The target is the AMP-binding enzyme C-terminal domain-containing protein from a Peptococcaceae bacterium, and the binder is a nanobody; residues in both are numbered sequentially along the chains shown.

Target sequence: MMQKKTPERALFNYRELEDYLLTYPSVADVAVLPDLAVGEEVIAYVVPVPGVFDPERLKAFFMKKLKSRNITGFIEYRDSLPRSNTGKLYIRRLLKAVVEEK

Starting nanobody: QVQLVESGGGLVQAGGSLRLSCAVSGRTSNIIDAGWFRQAPGKEREFVATIDWSGTDTLYADSVKGRFTISRDTAKNMVFLQMNSLKIEDTALYYCAVLDGYDDDETGGKYYQWYWGQGTQVTVSS

Structure prediction before any mutation:
């Protein structure tokens, strides 16, 4: 917690937000990371279950959790997340895909 | 816990070159990515370039492709940005950043953070 150039915040467990979002019926997969452009805000990359889902309700569900933790964030929807055969997220591949789609 | 210090900025004429350096110090868990970002007056901070810390994969913003080259020296814990063919539009405060963190395989926890430097000013004149 001794960073002089950034706000003093304890490392946040992004798995907690991922687990929370995975309880929502229309979420098939999710990865939560610190937002590349903003630094300390979080971004959730969500893969919805095929079929009907309500992005405004999911956003409200997520925002409720973020508010309880006093952090900011947003959701981006994706068709898939780059994972290994064991399910581990390929963070570099996700970041590259996000940048290349801009 | 992690500190980044940029250097190498300055005033340069359009068409010229600069090399930015970033020294990474302090206690890291596992650096995943290192990068350069920039912010011009009145604009939001924007991505410039990143490099995979353990490998050689690089990624550049379209506006700098072919002109800028990111590199790193893991032995010295340094990140570099070679900027060639500079344009007036490249004028900005340039920040070094690293994404550091780890997965806790026992609990499933995921702990990541971007660490940022204070920035070094690059000013390109006509």

Every structure here is modelled, and every verdict on a change comes from how a structure predictor rates the interface; nothing has been measured at the bench.

The first round makes one swap in CDR2 of the starting design, D57Y. The variant ranks worse, so the starting design remains the incumbent. In the incumbent, D57 forms salt bridges with R92 and K96 on a target helix, and its backbone hydrogen-bonds to R92. With tyrosine there, the model no longer settles on a trustworthy placement. A likely reason is charge: tyrosine has no negative charge to offer two basic residues.

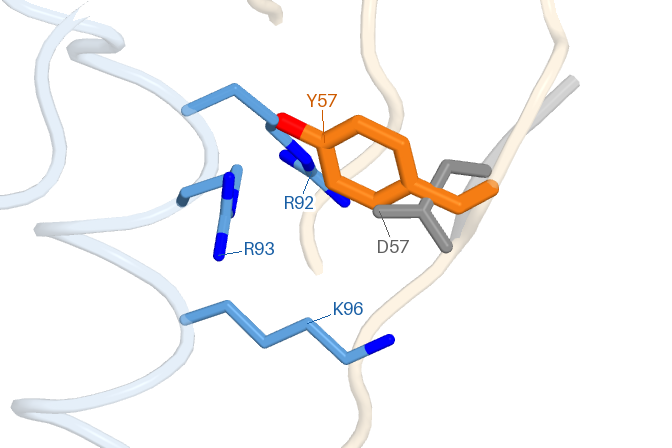
D57Y, with the old side chain in gray, the new one in orange and target residues R92, R93 and K96 in blue, the variant laid onto the earlier design's pose. Each close-up shows one of several predicted models, with close polar atoms joined by dashes; some don't hold up in repeat predictions, and the text doesn't count them.

Next comes Y111V, in CDR3. The modelled interface deteriorates, and the incumbent stands. Y111 lies against L11, F12 and N13, a loop of the target just ahead of one of its helices. Valine keeps some greasy character but loses the ring and much of the size, and its position cannot be predicted with confidence. The inference is that this loop needs a broader side chain to cover it.

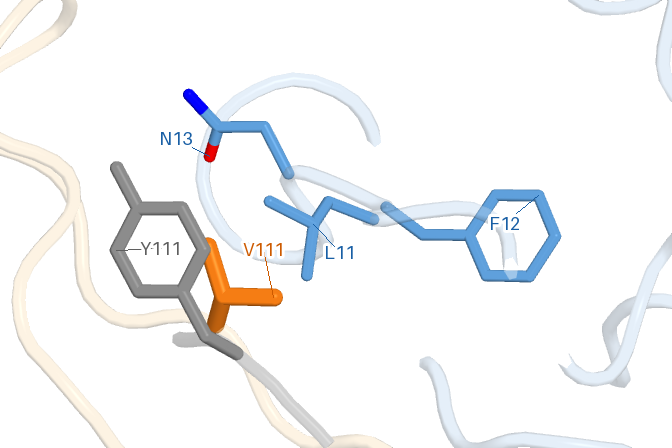
Y111V beside target residues L11, F12 and N13.

The following round combines three CDR3 swaps: Y111I, Q113N and W114Y. Together they are computed to be unfavorable, and the incumbent is kept. Before the change, Y111 covers L11, F12 and N13, Q113 also touches L11, and W114 rests on P34 and L36. None of the three replacements gets a reliable placement. Each new side chain is smaller than the one it replaces, so lost contact surface may explain the result, but the round cannot say which swap does the damage.

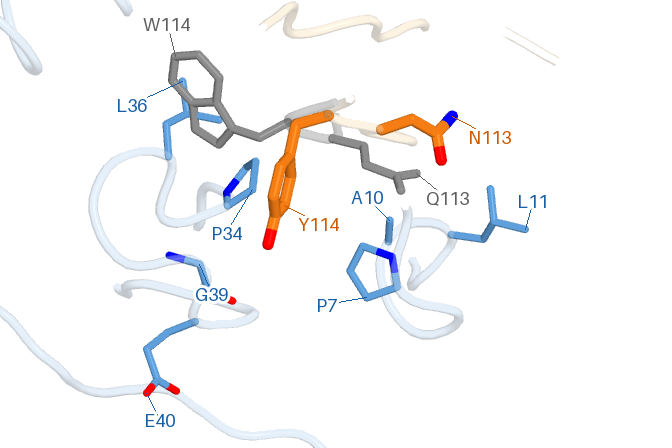
W114Y and Q113N, with target residues P7, A10, L11, P34, L36, G39 and E40.

K110T, also in CDR3, leaves the ranking essentially unchanged, so the incumbent is not replaced. K110 starts with a salt bridge to the target's E18, side-chain contact with R15 and E18, and backbone hydrogen bonds to N13 and Y14. Threonine keeps both backbone bonds but loses the salt bridge and the contacts with R15 and E18. Elsewhere, the binder's Y112 gains contact with L33, while L59 loses E100. The salt bridge to E18 therefore seems to contribute little overall.

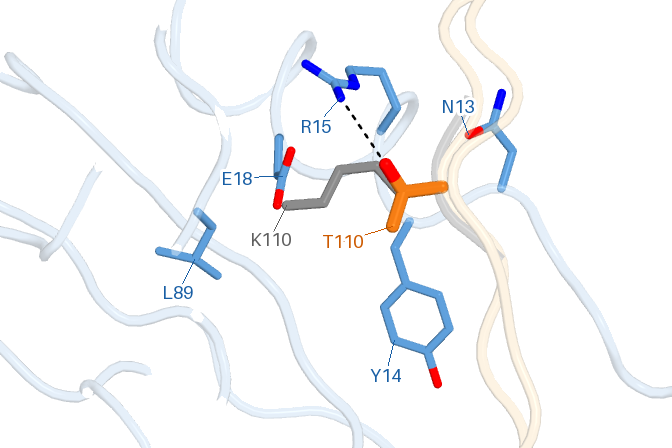
K110T, with target residues N13, Y14, R15, E18 and L89.

Two positions along, Y112M makes no real difference to the prediction, and the incumbent carries on. Y112 sits in CDR3 against Y14, P34 and I91. Methionine still covers Y14 and P34, and it exchanges I91 for L33. Small contacts also disappear elsewhere, between L59 and E100 and between K110 and E18. Because both side chains are sizeable and can make nonpolar contact, it is plausible that this mostly greasy patch accepts either.

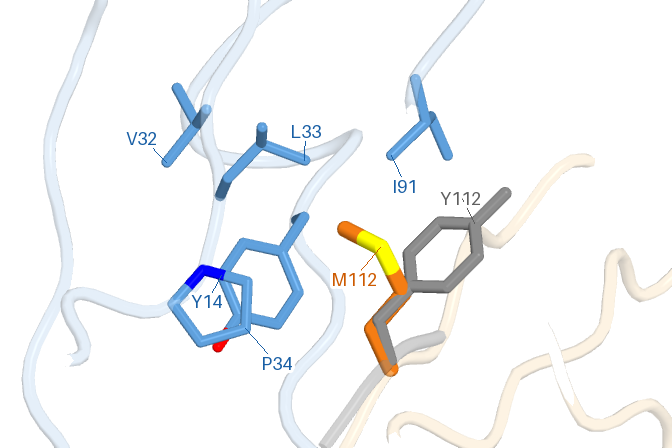
Y112M, with target residues Y14, V32, L33, P34 and I91.

L99I, near the start of CDR3, comes out level with the incumbent, which is retained. L99 lies close to P34, I91 and L95 but makes little firm contact with any of them, and isoleucine makes no lasting contact at all. Around it, L59 moves from V99 and E100 towards L95, and D57 loses its salt bridge with K96. Leucine and isoleucine are the same size and equally greasy, which fits the flat result.

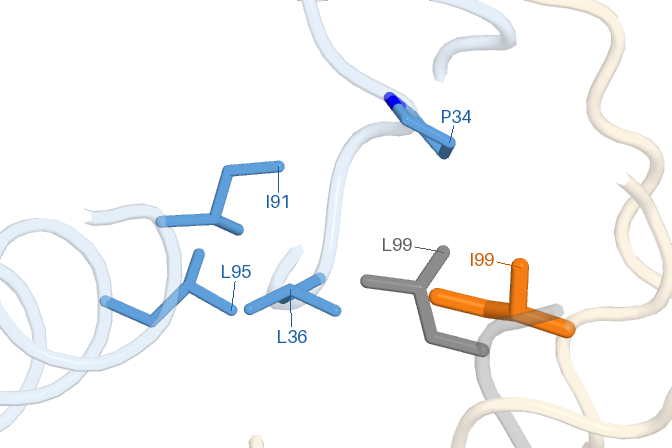
L99I, with target residues P34, L36, I91 and L95.

G108R puts a long, positively charged side chain into CDR3 where there was none. The variant ranks better and becomes the incumbent. G108 had only a marginal approach to the target's R15. R108 forms a salt bridge with D19, lies along R15 and makes a backbone hydrogen bond to N13. It also brings its positive charge close to that of R15, a possible cost. The whole pose shifts, and the binder's D103 now forms a salt bridge with R15. The opposite charge on D19 is the likeliest source of the gain, although the shift in pose makes the credit hard to divide.

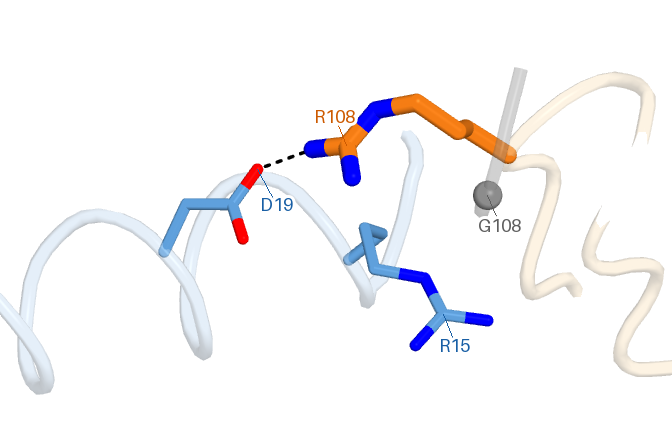
G108R, with target residues R15 and D19.

D57Y now returns, this time on the design carrying R108. The modelled interface deteriorates sharply, and the incumbent is unchanged. D57 still pairs with R92 and K96 and hydrogen-bonds to R92 through its backbone. Once again tyrosine leaves the model without a dependable pose. The same inference applies: on its own, this swap gives up a negative charge that faces two positive ones.

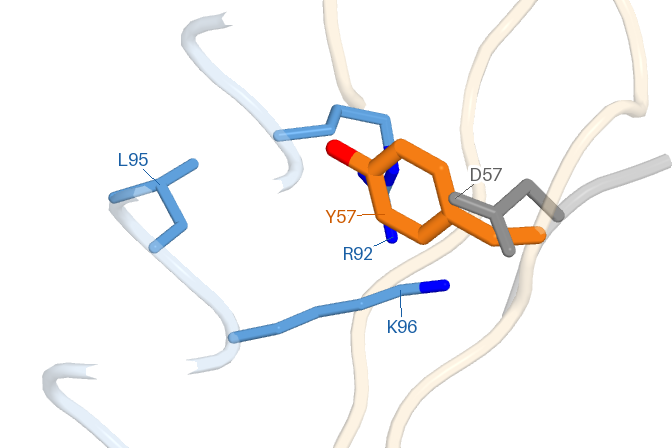
D57Y in the R108 design, with target residues R92, L95 and K96, the variant laid onto the earlier design's pose.

A triple change follows, with L59W in CDR2 and G101D and G109S in CDR3. It ranks far worse, and the incumbent holds. L59 nestles against K96 and V99 on the target helix, G101 has no lasting contact, and G109 only comes near N13. No replacement is placed with confidence. Tryptophan may be too bulky for the space leucine fills, but both glycines also gain side chains here, so the blame cannot be assigned.

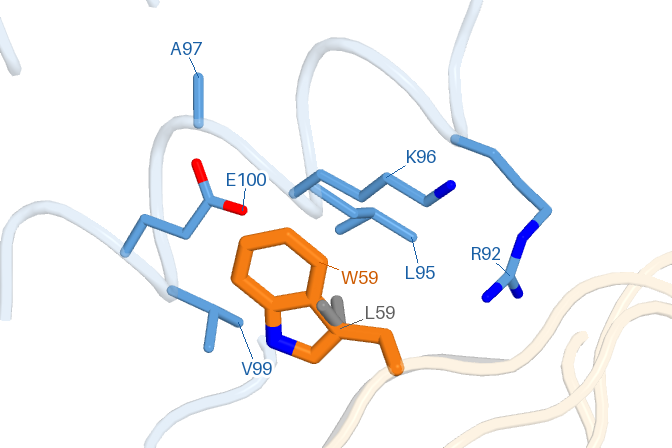
L59W, with target residues R92, L95, K96, A97, V99 and E100, the variant laid onto the earlier design's pose.

K110L returns to a CDR3 position already tried with threonine. This swap is computed to be favorable, and the leucine design becomes the incumbent. K110 had contacts with Y14, R15 and E18, plus its salt bridge with E18. L110 gives up E18 altogether but stays against Y14 and R15, and its backbone hydrogen bonds to N13 and Y14 survive. Nearby, the backbone of R108 bonds to R15 instead of N13. Leucine probably suits the spot because it is greasy and large enough to stay on Y14, whereas threonine lost its side-chain contacts.

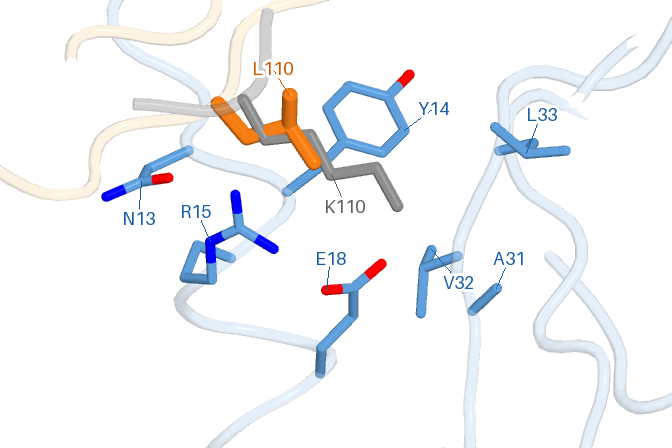
K110L, with target residues N13, Y14, R15, E18, A31, V32 and L33.

L99K replaces a greasy CDR3 side chain with a charged one. The result is a steep drop in ranking, and the incumbent remains. L99 contributes only a slight contact with P34, yet with lysine the model cannot find a credible arrangement. The likely problem is a positive charge placed beside nonpolar residues, since the equally greasy isoleucine was tolerated here.

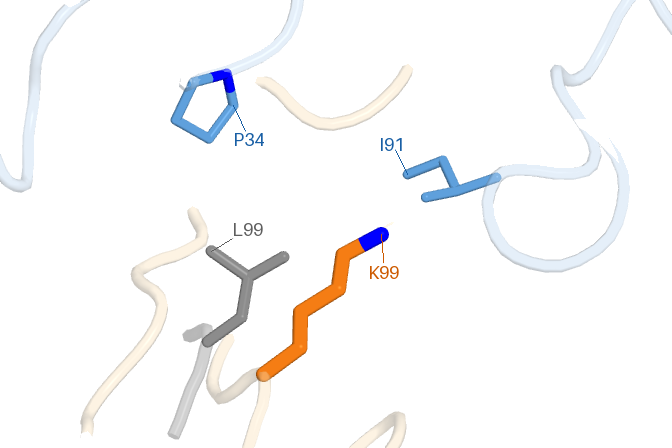
L99K, with target residues P34 and I91.

L110F tests a larger greasy side chain at the position just changed to leucine. The modelled interface becomes much worse, so L110 is kept. Leucine there touches Y14 and R15 while its backbone bonds to N13 and Y14. Phenylalanine receives no reliable placement. Both side chains are nonpolar, so size or shape is the more likely objection: the aromatic ring may simply not fit.

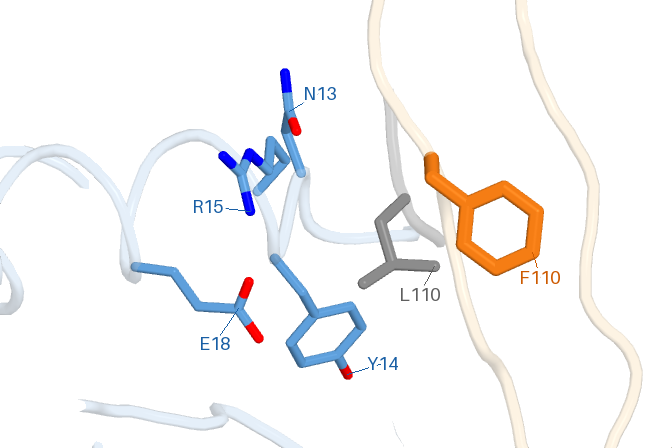
L110F, with target residues N13, Y14, R15 and E18.

The next round makes three swaps at once: D33N in CDR1, D57Y in CDR2 and Y112F in CDR3. The combination ranks better and becomes the incumbent. D33 and D57 had both formed salt bridges with R92, and D57 had another with K96. All of these go. In a shifted pose, N33 touches L36, while Y57 spreads over L36, L95, K96 and V99. The backbones of I31 and I32 now hydrogen-bond to R92, and F112 keeps all the contacts of Y112. Nonpolar contact may be making up for the lost charge pairs. Since D57Y failed twice alone, its partners or the altered setting presumably matter, but nothing here separates them.

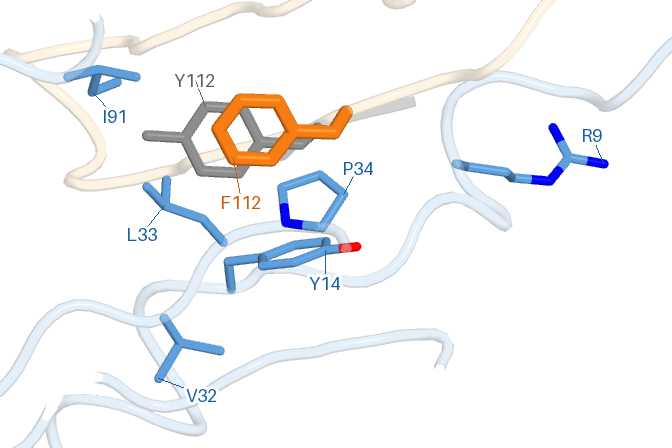
Y112F, with target residues R9, Y14, V32, L33, P34 and I91.

Another triple change, I31F and N33R in CDR1 with Y115K in CDR3, is computed to be strongly unfavorable, and the incumbent continues. I31 had offered a backbone hydrogen bond to R92, N33 had touched L36, and Y115 had no lasting contact with the target. None of the new residues is placed reliably. Two of them add positive charge to a binder facing a target helix rich in arginine and lysine, so repulsion is a reasonable suspicion, though the three effects cannot be told apart.

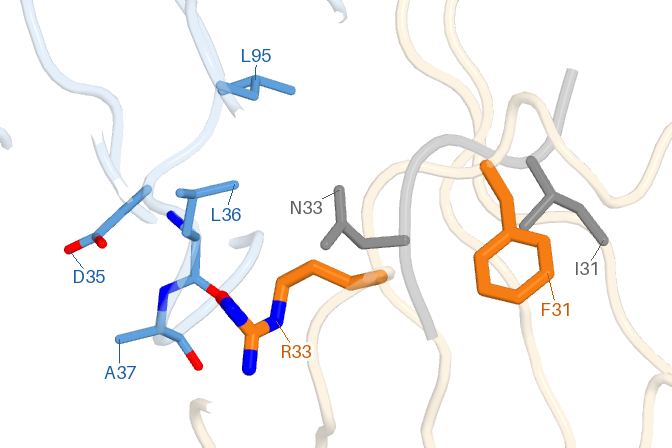
N33R and I31F, with target residues D35, L36, A37 and L95.

Y111H puts a smaller, more polar ring into CDR3. It ranks far below the incumbent, which stays in place. Y111 had covered F12 and N13, but H111 reaches only N13. In this case the pose is clear enough to show what goes missing, namely the contact with F12. Histidine's smaller and more polar ring is probably a poorer match for that aromatic residue.

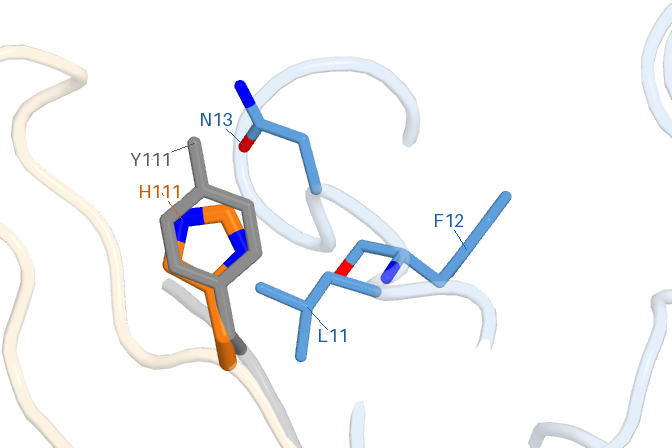
Y111H, with target residues L11, F12 and N13.

Three CDR3 swaps come next: L110Q, F112E and W114M. The modelled interface collapses in the ranking, and the incumbent is untouched. L110 had rested on Y14 and R15, F112 on Y14, L33, P34 and I91, and W114 on L36 and V38. No replacement is positioned with any certainty. Glutamate among so many nonpolar neighbors is an obvious suspect, but glutamine and methionine arrive with it, so the fault stays shared.

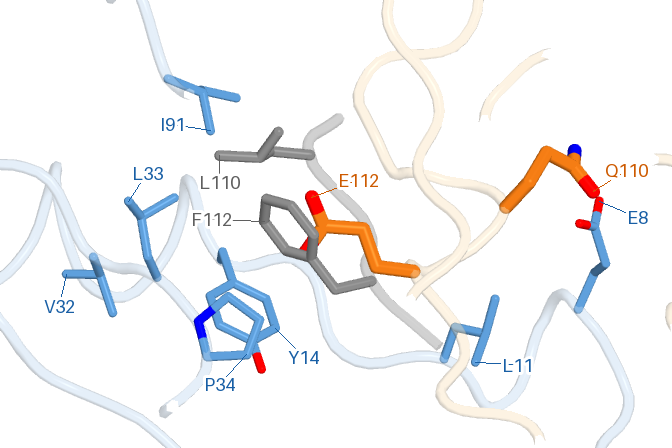
F112E and L110Q, with target residues E8, L11, Y14, V32, L33, P34 and I91, the variant laid onto the earlier design's pose.

I32Y enlarges a CDR1 side chain. The modelled interface improves, and Y32 joins the incumbent. I32 had met the target through a backbone hydrogen bond to R92. Y32 loses that bond but lays its side chain across I91, R92 and L95. Further away, L110 gains I91 and Q113 gains L11, while D52 loses a salt bridge with R92 and R108 no longer lies along R15. The larger aromatic surface is the probable benefit, covering helix residues that isoleucine did not.

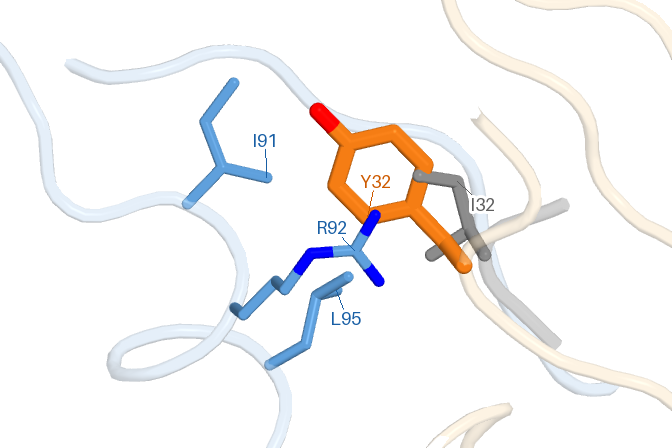
I32Y, with target residues I91, R92 and L95.

R108N shortens the CDR3 arginine and removes its charge. The variant ranks worse, and the incumbent keeps R108. Arginine had paired with D19 and made a backbone hydrogen bond to N13, despite sitting near the like charge of R15. N108 hydrogen-bonds to R15 and touches it, but both earlier interactions are gone. The loss of the charge pair with D19 is the simplest explanation.

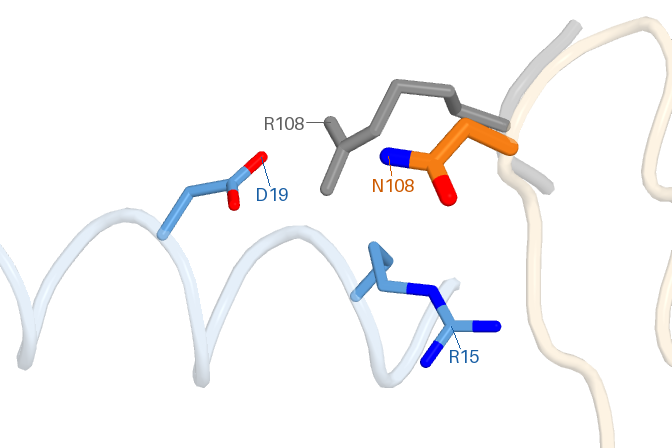
R108N, with target residues R15 and D19.

D105N removes a negative charge elsewhere in CDR3. This swap is computed to be unfavorable, so D105 stays in the incumbent. The aspartate had formed a salt bridge with K88, whereas N105 makes only a glancing approach to it. R108 also loses its backbone bond to N13, Y111 loses L11 and W114 loses V38. Asparagine is nearly the same size as aspartate, so the missing charge is the likely cause.

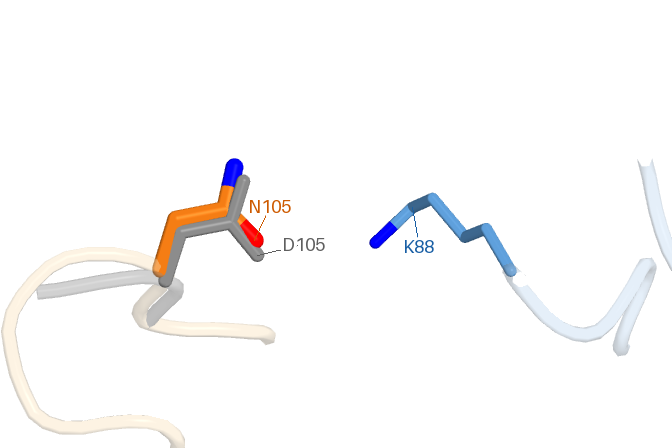
D105N, with target residue K88.

That leaves the I32Y design as the overall best, predicted with confidence and ranked far better than the starting nanobody. It carries I32Y, D33N, D57Y, G108R, K110L and Y112F.

Final nanobody: QVQLVESGGGLVQAGGSLRLSCAVSGRTSNIYNAGWFRQAPGKEREFVATIDWSGTYTLYADSVKGRFTISRDTAKNMVFLQMNSLKIEDTALYYCAVLDGYDDDETRGLYFQWYWGQGTQVTVSS

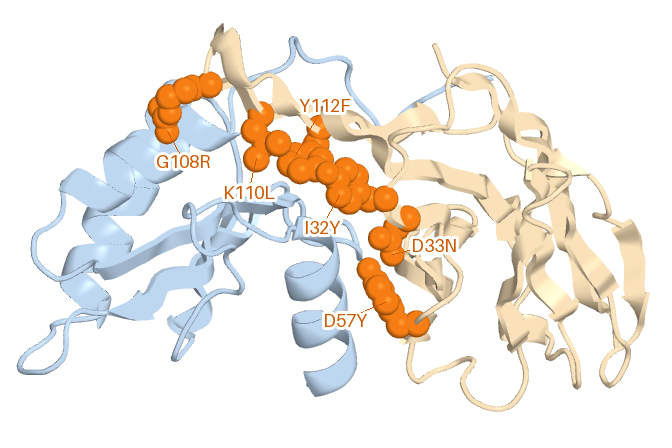
The whole final complex, with the target in pale blue, the binder in pale orange and the side chains that differ from the start shown as orange spheres.

Taken together, the predictions favor a binder that covers this target's greasy surfaces and places charge only where an opposite charge waits. CDR3 does much of the work. Position 111 wants tyrosine over L11, F12 and N13: valine and histidine each failed alone, and isoleucine failed in company. Position 110 favors leucine against Y14 and R15; threonine was neutral in place of the original lysine, phenylalanine was much worse than leucine, and glutamine appeared only in a failed trio. Position 112 calls for a sizeable nonpolar surface against Y14, L33 and P34. Tyrosine and methionine ranked alike there, phenylalanine belongs to a successful trio, and glutamate to a failed one. Tryptophan at 114 is worth keeping over L36 and V38, although its replacements were never tested alone.

Charge pays at two tested points: arginine at 108 opposite D19, and aspartate at 105 opposite K88. Neutral asparagine ranked worse at both. Position 99 tolerates leucine or isoleucine but not lysine.

On the helix containing I91, R92, L95, K96 and V99, tyrosine at 32 is a clear predicted gain. Tyrosine at 57 is conditional: it failed twice alone and succeeded only alongside D33N and Y112F, in a design that already had L110. Leucine at 59 is the safer choice, since tryptophan there was tried only within a failing trio. What to avoid is extra positive charge near the basic helix, charge against the greasy patches, and trimming the aromatic side chains that cover them.